Student: What is the target?

Tutor: It is the putative ribonuclease P protein subunit p14 from Decapoda, possibly just one domain of it.

Student: Here is its sequence: MKQLESKYWYLKVHMDYERKNLPFQLTAELVKVVIVGAIDIMFGELSSCLPLDVLKFNEKTGIVILRVPKDNYAKVRAALTVCPSMRVGAVDVPVIYTTQQASSCLLSLAGPERSIV

And the starting nanobody, numbered sequentially rather than by an antibody scheme: QVQLQESGGGLVEAGGSLRLSCLGSGLTLSNYDMGWFRQAPGKEREFVASIYSRGDRTNYADSVKGRFTISRDNAKNTVYLQMSSLKPEDTAVYYCAGFNSYYQSVWGQGTQVTVSS

Predicted starting complex, target first:
Amino acid sequence: MKQLESKYWYLKVHMDYERKNLPFQLTAELVKVVIVGAIDIMFGELSSCLPLDVLKFNEKTGIVILRVPKDNYAKVRAALTVCPSMRVGAVDVPVIYTTQQASSCLLSLAGPERSIV
Amino acid sequence: QVQLQESGGGLVEAGGSLRLSCLGSGLTLSNYDMGWFRQAPGKEREFVASIYSRGDRTNYADSVKGRFTISRDNAKNTVYLQMSSLKPEDTAVYYCAGFNSYYQSVWGQGTQVTVSS
Repeated sequence: MKQLESKYWYLKVHMDYERKNLPFQLTAELVKVVIVGAIDIMFGELSSCLPLDVLKFNEKTGIVILRVPKDNYAKVRAALTVCPSMRVGAVDVPVIYTTQQASSCLLSLAGPERSIV
Repeated sequence: QVQLQESGGGLVEAGGSLRLSCLGSGLTLSNYDMGWFRQAPGKEREFVASIYSRGDRTNYADSVKGRFTISRDNAKNTVYLQMSSLKPEDTAVYYCAGFNSYYQSVWGQGTQVTVSS
């Protein structure tokens, strides 16, 4: 019963956006803000009870590693799939989120490179 | 209260130059990612240029690259947009905006730039 032993899904997500039109520097902290915002748009302000963590963000590749409670996984995947932009301070920047991998084990995201990030 | 005030807008002939200024009051602009946006009648507000608080890296929309230069003067708490080789399609209201470390935004009221053919 592996699901009963792990309370988290780990997601490897690619953020595809036009870096040259970005008015602010994208950081792991901002990525959390914009992803929580996407969930808020789709599901309302229950996101304050929706914990998720940005474990890593690579600005050069646009790769984000998320830790999401299993109870919230479907909502997070749905929000990332349908959200067409990231909103920061009244600015909307087009983005495409692609979940490249989802696993209950963080090490599974490392792949052949042996490095999660 | 935190405020941004744009100045330097006006009427200019095609091929001409103009320098916009954005003065900060109640905030230290060197701590902000700063940007210029513009909005023409009937169009969505669009990104023009930005300068990051860290490293003074700059970004430009393709439509203005090579013609516009963003800069900042921290001693004067001011951000500039030097516009050259102006075209009628540059006609818009230009807004200055700042994004703090919590990615909250502050916006100026805008300054009109009109480029006559």

Where does it sit?

Tutor: Against the target's loop from Lys20 to Gln25, helix residue Leu30, and the stretch from Val88 to Val91. All structures and outcomes here are computed, with each mutation's effect inferred from a predicted complex rather than measured. We compare each nanobody variant with the template, the best design so far.

Student: In CDR2, Ser53 has no steady contact and Arg54 grazes target Gln25. Would S53R/R54T leave the nanobody binding any differently?

Tutor: Yes, more strongly, the prediction says. Thr54 hydrogen-bonds to Gln25, Arg53 finds no steady partner, and the binder's Asp62 now packs against target Lys20. A short hydroxyl side chain may suit Gln25 better than a long, flexible one, though neither mutation is isolated. This becomes the template.

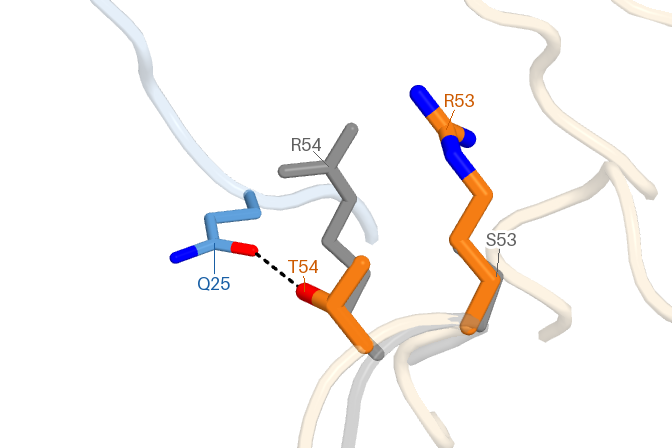
S53R/R54T near target Gln25, with old side chains gray, new ones orange and target residues blue. Each close-up shows one of several predicted models, with close polar atoms joined by dashes; the text goes by what most predictions agree on, which may be fewer bonds.

Student: Asp33 in CDR1 touches target Phe24 and hydrogen-bonds to Gln25's backbone. Phe99 in CDR3 rests on target Pro23, Phe24 and Val91. Say whether D33I/F99W raises binding.

Tutor: It doesn't; predicted binding falls sharply, with no reliable placement on the target. Isoleucine's side chain cannot hydrogen-bond, and tryptophan may crowd the hydrophobic patch.

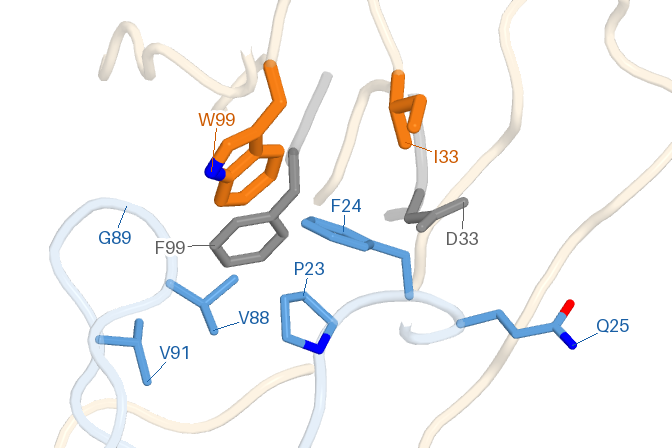
D33I/F99W beside target Pro23, Phe24, Gln25 and Val91.

Student: Suppose someone swapped in D33G/S105N, changing that same aspartate and a serine that brushes target Gly89 and Ala90. An upgrade?

Tutor: No, a large predicted downgrade, with no dependable pose. Glycine leaves nothing to reach Gln25's backbone, a plausible cause, although Asn105 could contribute.

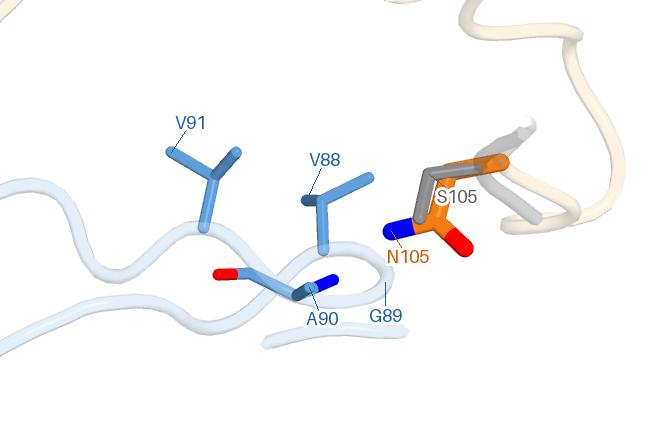
S105N on the template's pose, near target Gly89 and Ala90.

Student: If we introduced D33S/F99Y, at the two positions flanking target Phe24, should we expect improvement?

Tutor: No, expect a steep decline and an uncertain placement. Serine may be too short to replace aspartate's bond, and tyrosine brings a hydroxyl into nonpolar surroundings.

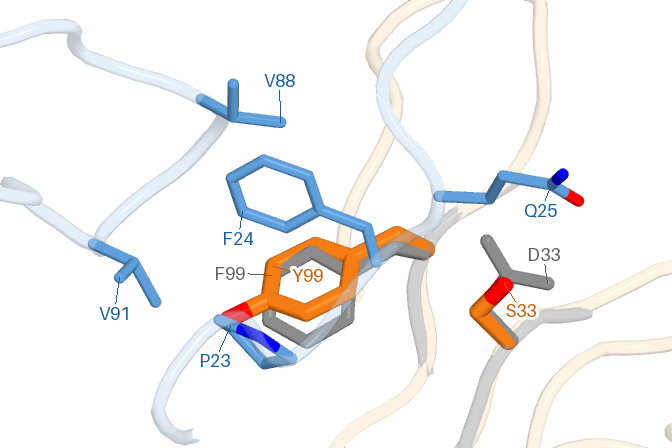
D33S/F99Y on the template's pose, near target Phe24, Gln25 and Val91.

Student: Tyr103 lies against target Leu30, Val33 and Val88, and its backbone bonds to Gly89's. Changing it along with that pair gives D33S/F99L/Y103W. Is that expected to enhance or reduce affinity?

Tutor: It is expected to reduce it greatly, and no convincing complex emerges. Leucine keeps position 99 hydrophobic but loses the flat ring. Blame could lie with any of the three.

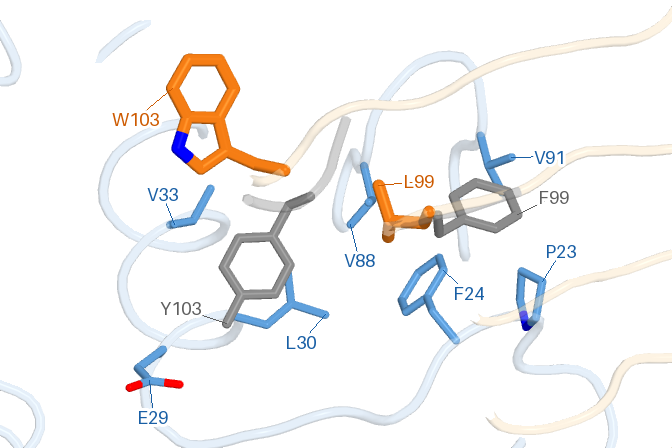
F99L/Y103W on the template's pose, near target Phe24, Leu30 and Val88.

Student: Tyr52 packs against target Phe24 and Gln25 and hydrogen-bonds to the backbone of Leu22 and Phe24. Asn59 touches target Lys20 and also bonds to Leu22's backbone. Would Y52V/N59Y change binding?

Tutor: Yes, it is predicted to be far weaker, without a settled pose. Exposed loop backbone needs precisely placed polar partners; valine offers none, and tyrosine at 59 probably overshoots.

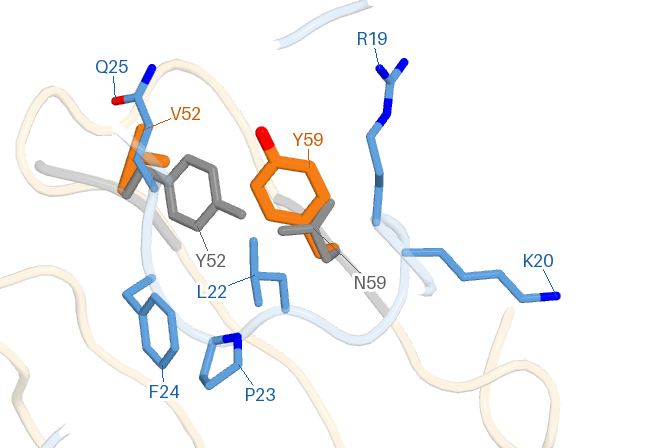
Y52V/N59Y on the template's pose, along target Lys20, Leu22 and Phe24.

Student: Thr54 bonds to target Gln25, Arg57 forms a salt bridge with target Glu59, and Phe99 covers the hydrophobic patch. Does T54L/R57L/F99Y raise binding?

Tutor: It doesn't; it lowers predicted binding severely and leaves the placement unresolved. The leucines can make neither polar interaction, and the hydroxyl at 99 may add to the cost.

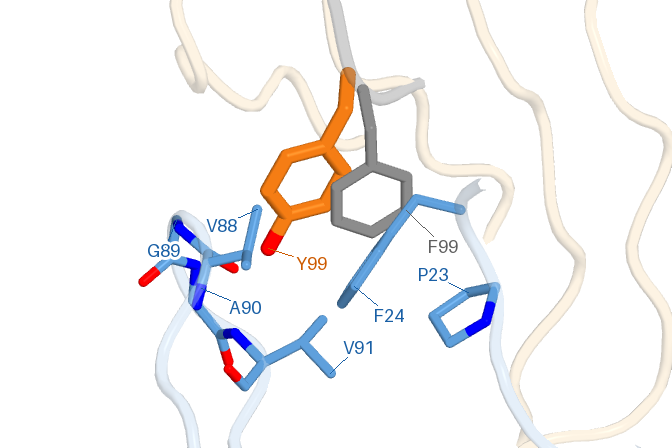
F99Y on the template's pose, near target Pro23, Phe24 and Val91.

Student: Suppose we took Y52E/N59A/Y103S, changing two partners of target Leu22 and the ring against target Leu30. Would that be an upgrade?

Tutor: No, a major downgrade in the prediction, with no trustworthy pose. Glutamate and alanine cannot ordinarily donate side-chain hydrogen bonds to backbone carbonyls. That could suffice, so we learn little about position 103.

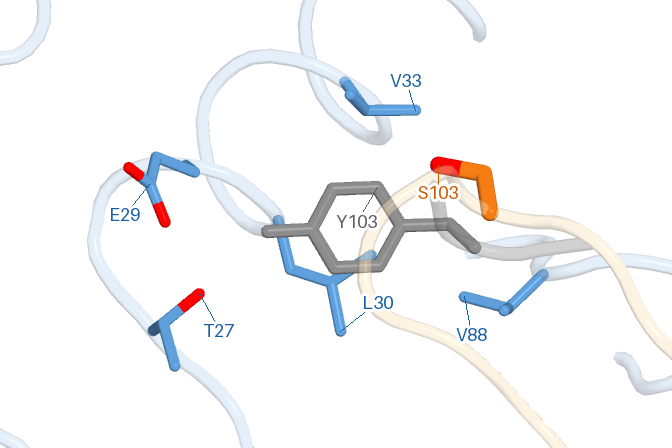
Y103S on the template's pose, near target Leu30, Val33 and Val88.

Student: Y52R/S105R replaces the tyrosine on the target's loop and the serine skimming target Gly89. Should we expect improvement?

Tutor: No, expect a large decline, with no clear docking position. Arginine can donate hydrogen bonds, but probably lacks tyrosine's rigid fit against Phe24. It may also be too bulky at 105.

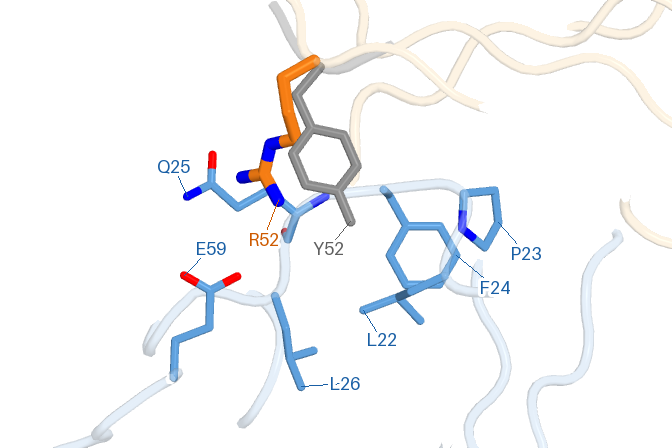
Y52R on the template's pose, near target Leu22, Phe24 and Gln25.

Student: Tyr52 and Thr54 both contact target Gln25, while Ser105 lies lightly on target Ala90. Is Y52S/T54R/S105T expected to be enhancing or reducing?

Tutor: Strongly reducing is the expectation, and the pose is uncertain. Arg54 already appears in the starting complex, so I suspect Ser52 more: it has a hydroxyl but lacks the ring's reach.

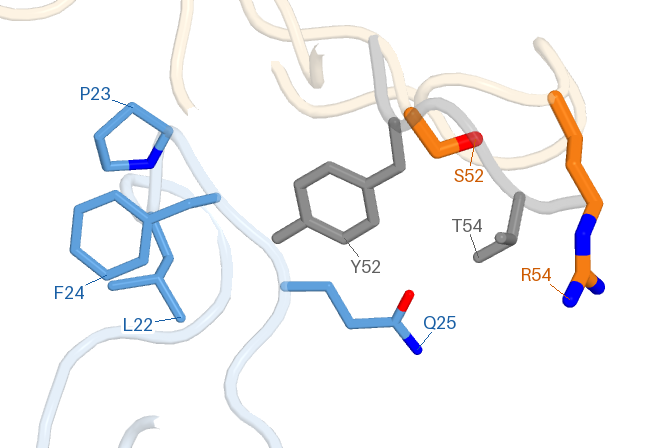
Y52S/T54R on the template's pose, near target Leu22, Phe24 and Gln25.

Student: Asn31 and Ser101 have no steady contacts, while Tyr103 leans on target Leu30, Val33 and Val88. Would N31T/S101P/Y103G bind any differently?

Tutor: Yes, much more strongly, by prediction. Gly103 gives up that packing but keeps the backbone bond to target Gly89. Pro101 grazes target Thr27, Glu29 and Leu30, Thr31 has no steady contact, and Asp62 loses its packing on Lys20. The contacts don't explain the gain. Perhaps proline stiffens CDR3 while glycine permits a favorable turn. All three carry into the new template.

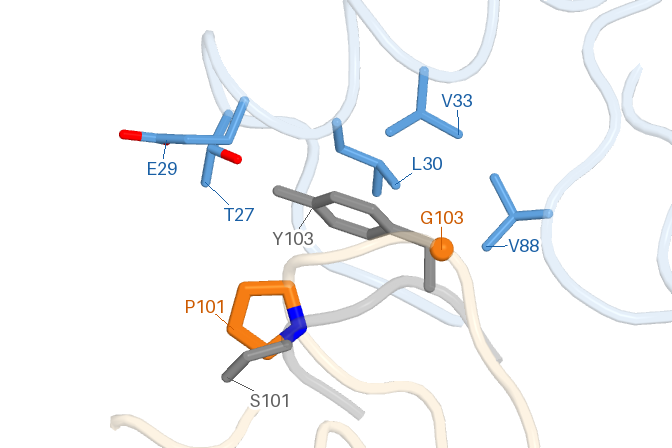
S101P/Y103G near target Thr27, Glu29, Leu30 and Val88.

Student: The binder's Leu29 and Gln104 have no steady target contacts. Say whether L29I/Q104R raises binding.

Tutor: It doesn't; predicted binding is flat, so the template stays. Neither new residue engages the target, which may be why. Ser105 gains a hydrogen bond to target Ala90's backbone, without evident benefit.

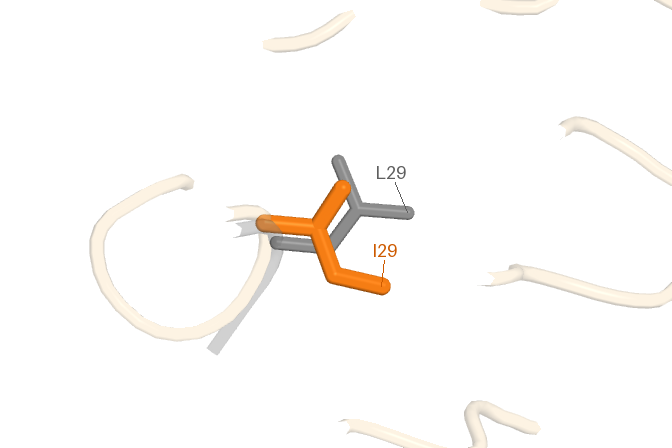
L29I, with no target residue close enough to draw.

Student: Ser50 bonds to target Leu22's backbone and sits against Pro23, which Phe99 also touches. Would swapping in S50F/F99W be an upgrade?

Tutor: No, a heavy predicted downgrade, with no credible pose. Phe50 loses the hydroxyl, and two enlarged side chains probably leave Pro23 too little room.

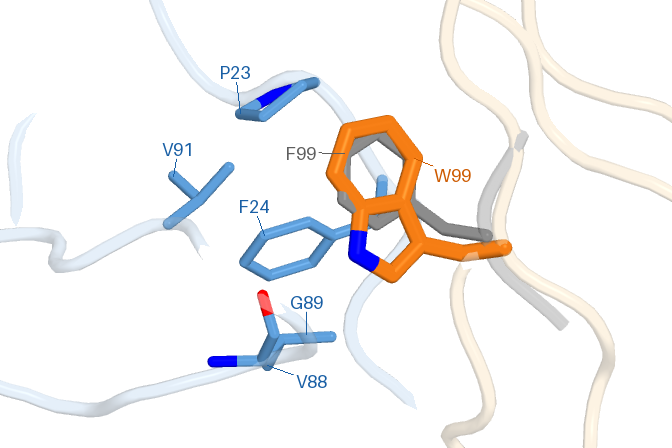
F99W on the template's pose, near target Pro23, Phe24 and Val91.

Student: Ser50 and Asn59 both hold target Leu22's backbone, and Ser105 just reaches target Gly89 and Ala90. With S50A/N59Y/S105Y, should we expect improvement?

Tutor: No, expect a sharp decline and no reliable placement. Even small alanine forfeits serine's hydrogen bond, though either new tyrosine could also be responsible.

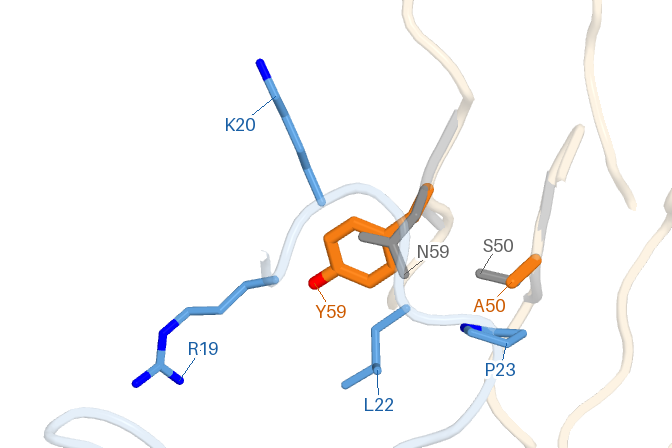
S50A/N59Y on the template's pose, near target Lys20, Leu22 and Pro23.

Student: S50H/N59Y changes only those two partners of target Leu22. Is it expected to enhance or reduce affinity?

Tutor: To reduce it greatly, the model says, with the pose again unresolved. Both replacements can hydrogen-bond, so their size and geometry are the likelier problem.

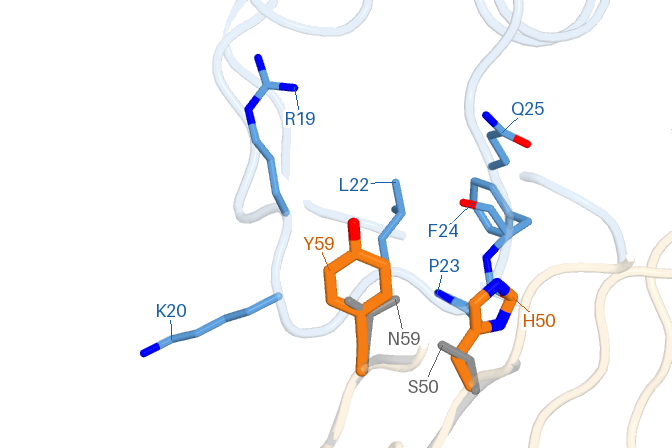
S50H/N59Y on the template's pose, along target Lys20, Leu22 and Pro23.

Student: Neither Leu29 nor Asp56 of the binder steadily touches the target. Would L29I/D56G alter binding?

Tutor: No, the prediction is essentially unchanged, and we keep the template. Ile29 and Gly56 also make no steady contact, suggesting some tolerance away from the interface.

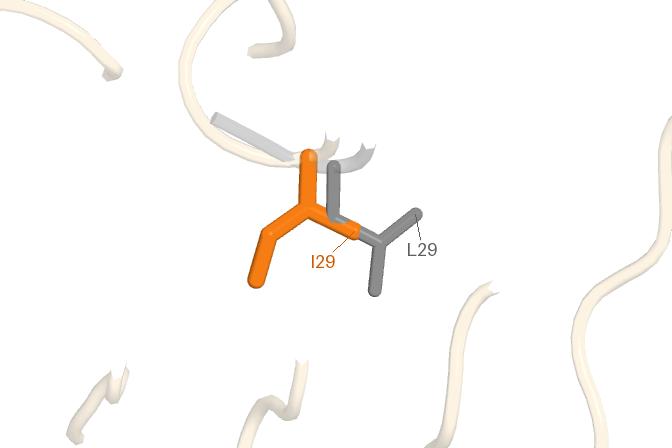
L29I, shown with no target residue in range.

Student: Take Ser50 against target Pro23 and Asn59 against target Lys20, both bonded to Leu22. Does S50I/N59D raise binding?

Tutor: It doesn't; predicted binding drops steeply, with no dependable complex. Aspartate might seem suited to Lys20, but it lacks asparagine's donor group, and isoleucine lacks serine's. Both backbone bonds are probably lost.

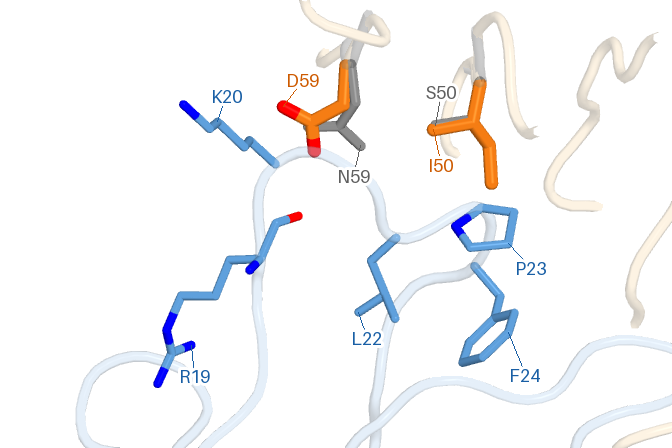
S50I/N59D on the template's pose, near target Lys20, Leu22 and Pro23.

Student: Tyr52 bonds to the target's loop backbone, Tyr102 brushes target Leu30 and Val33, and Gly103 bonds to target Gly89. Suppose we swapped in Y52F/Y102G/G103Y. An upgrade?

Tutor: No, a large predicted downgrade. Phe52 still packs on Phe24 and Gln25 but loses both hydrogen bonds, and Gly102 has no steady contact. Tyr103 packs against target Glu29, Leu30 and Val33 and bonds to Glu29 and Leu30's backbone, but loses the Gly89 bond. The new helix contacts apparently cannot offset the losses.

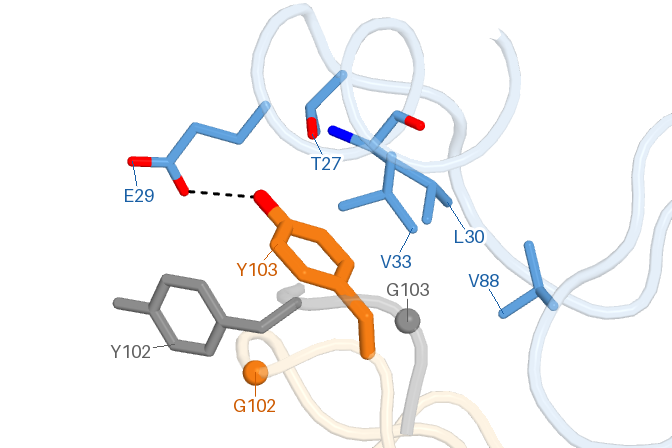
Y102G/G103Y near target Glu29, Leu30 and Val33.

Student: Arg53 now skims target Gln25 and Thr27, Pro101 grazes target Thr27, Glu29 and Leu30, and Gly103 holds target Gly89. If we introduced R53S/P101S/G103Y, should we expect improvement?

Tutor: No, expect a large decline, with no assured pose. These reversions leave Thr31 and Thr54 in place, so those two seem insufficient for the gain. Some combination of Arg53, Pro101 and Gly103 probably matters, perhaps through loop shape.

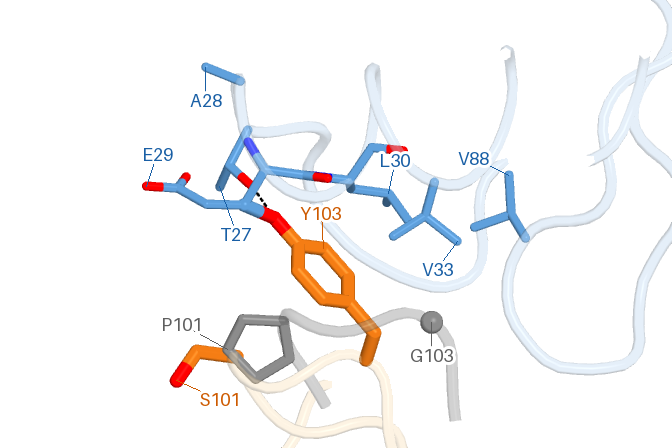
P101S/G103Y near target Thr27, Glu29, Leu30 and Val88.

Student: Which design comes out best overall?

Tutor: The one carrying N31T/S53R/R54T/S101P/Y103G. It is predicted to bind far better than the start, though its modelled interface is only moderately confident.

Its sequence is: QVQLQESGGGLVEAGGSLRLSCLGSGLTLSTYDMGWFRQAPGKEREFVASIYRTGDRTNYADSVKGRFTISRDNAKNTVYLQMSSLKPEDTAVYYCAGFNPYGQSVWGQGTQVTVSS

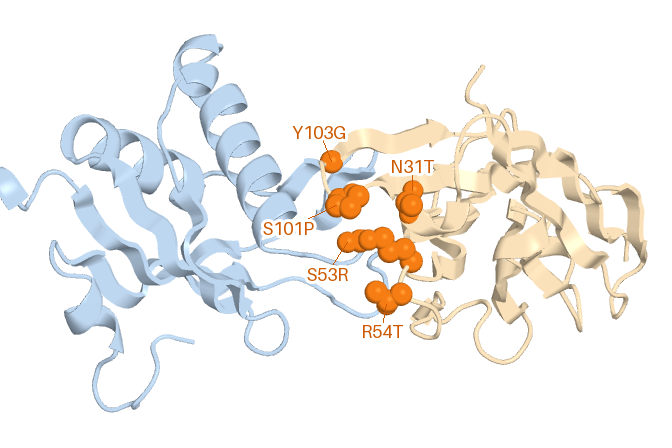
The final complex, with the target pale blue, the binder pale orange and side chains that differ from the start as orange spheres.

Student: So what does this target want from a binder?

Tutor: The predictions favor well-placed polar partners for its loop backbone: Asp33 for target Gln25, small donors at Ser50 and Asn59 for target Leu22, and Tyr52, with both ring and hydroxyl, for target Leu22 and Phe24.

Aromatic binder residues cover the nonpolar surface. Phe99 meets target Pro23, Phe24 and Val91, supported by framework Phe37, Phe47 and Trp107. The binder's Arg57 and Asp62 pair with target Glu59 and Lys20, and its Arg45 bonds to target Ala90's backbone. In CDR3, the predictions favor Pro101 with Gly103, keeping the backbone bond to target Gly89.

They argue against removing those backbone partners, enlarging positions 50 and 59, replacing Phe99, or restoring tyrosine at 103 for the sake of extra contacts. Because every variant combines mutations, these preferences are better supported as a set than one by one.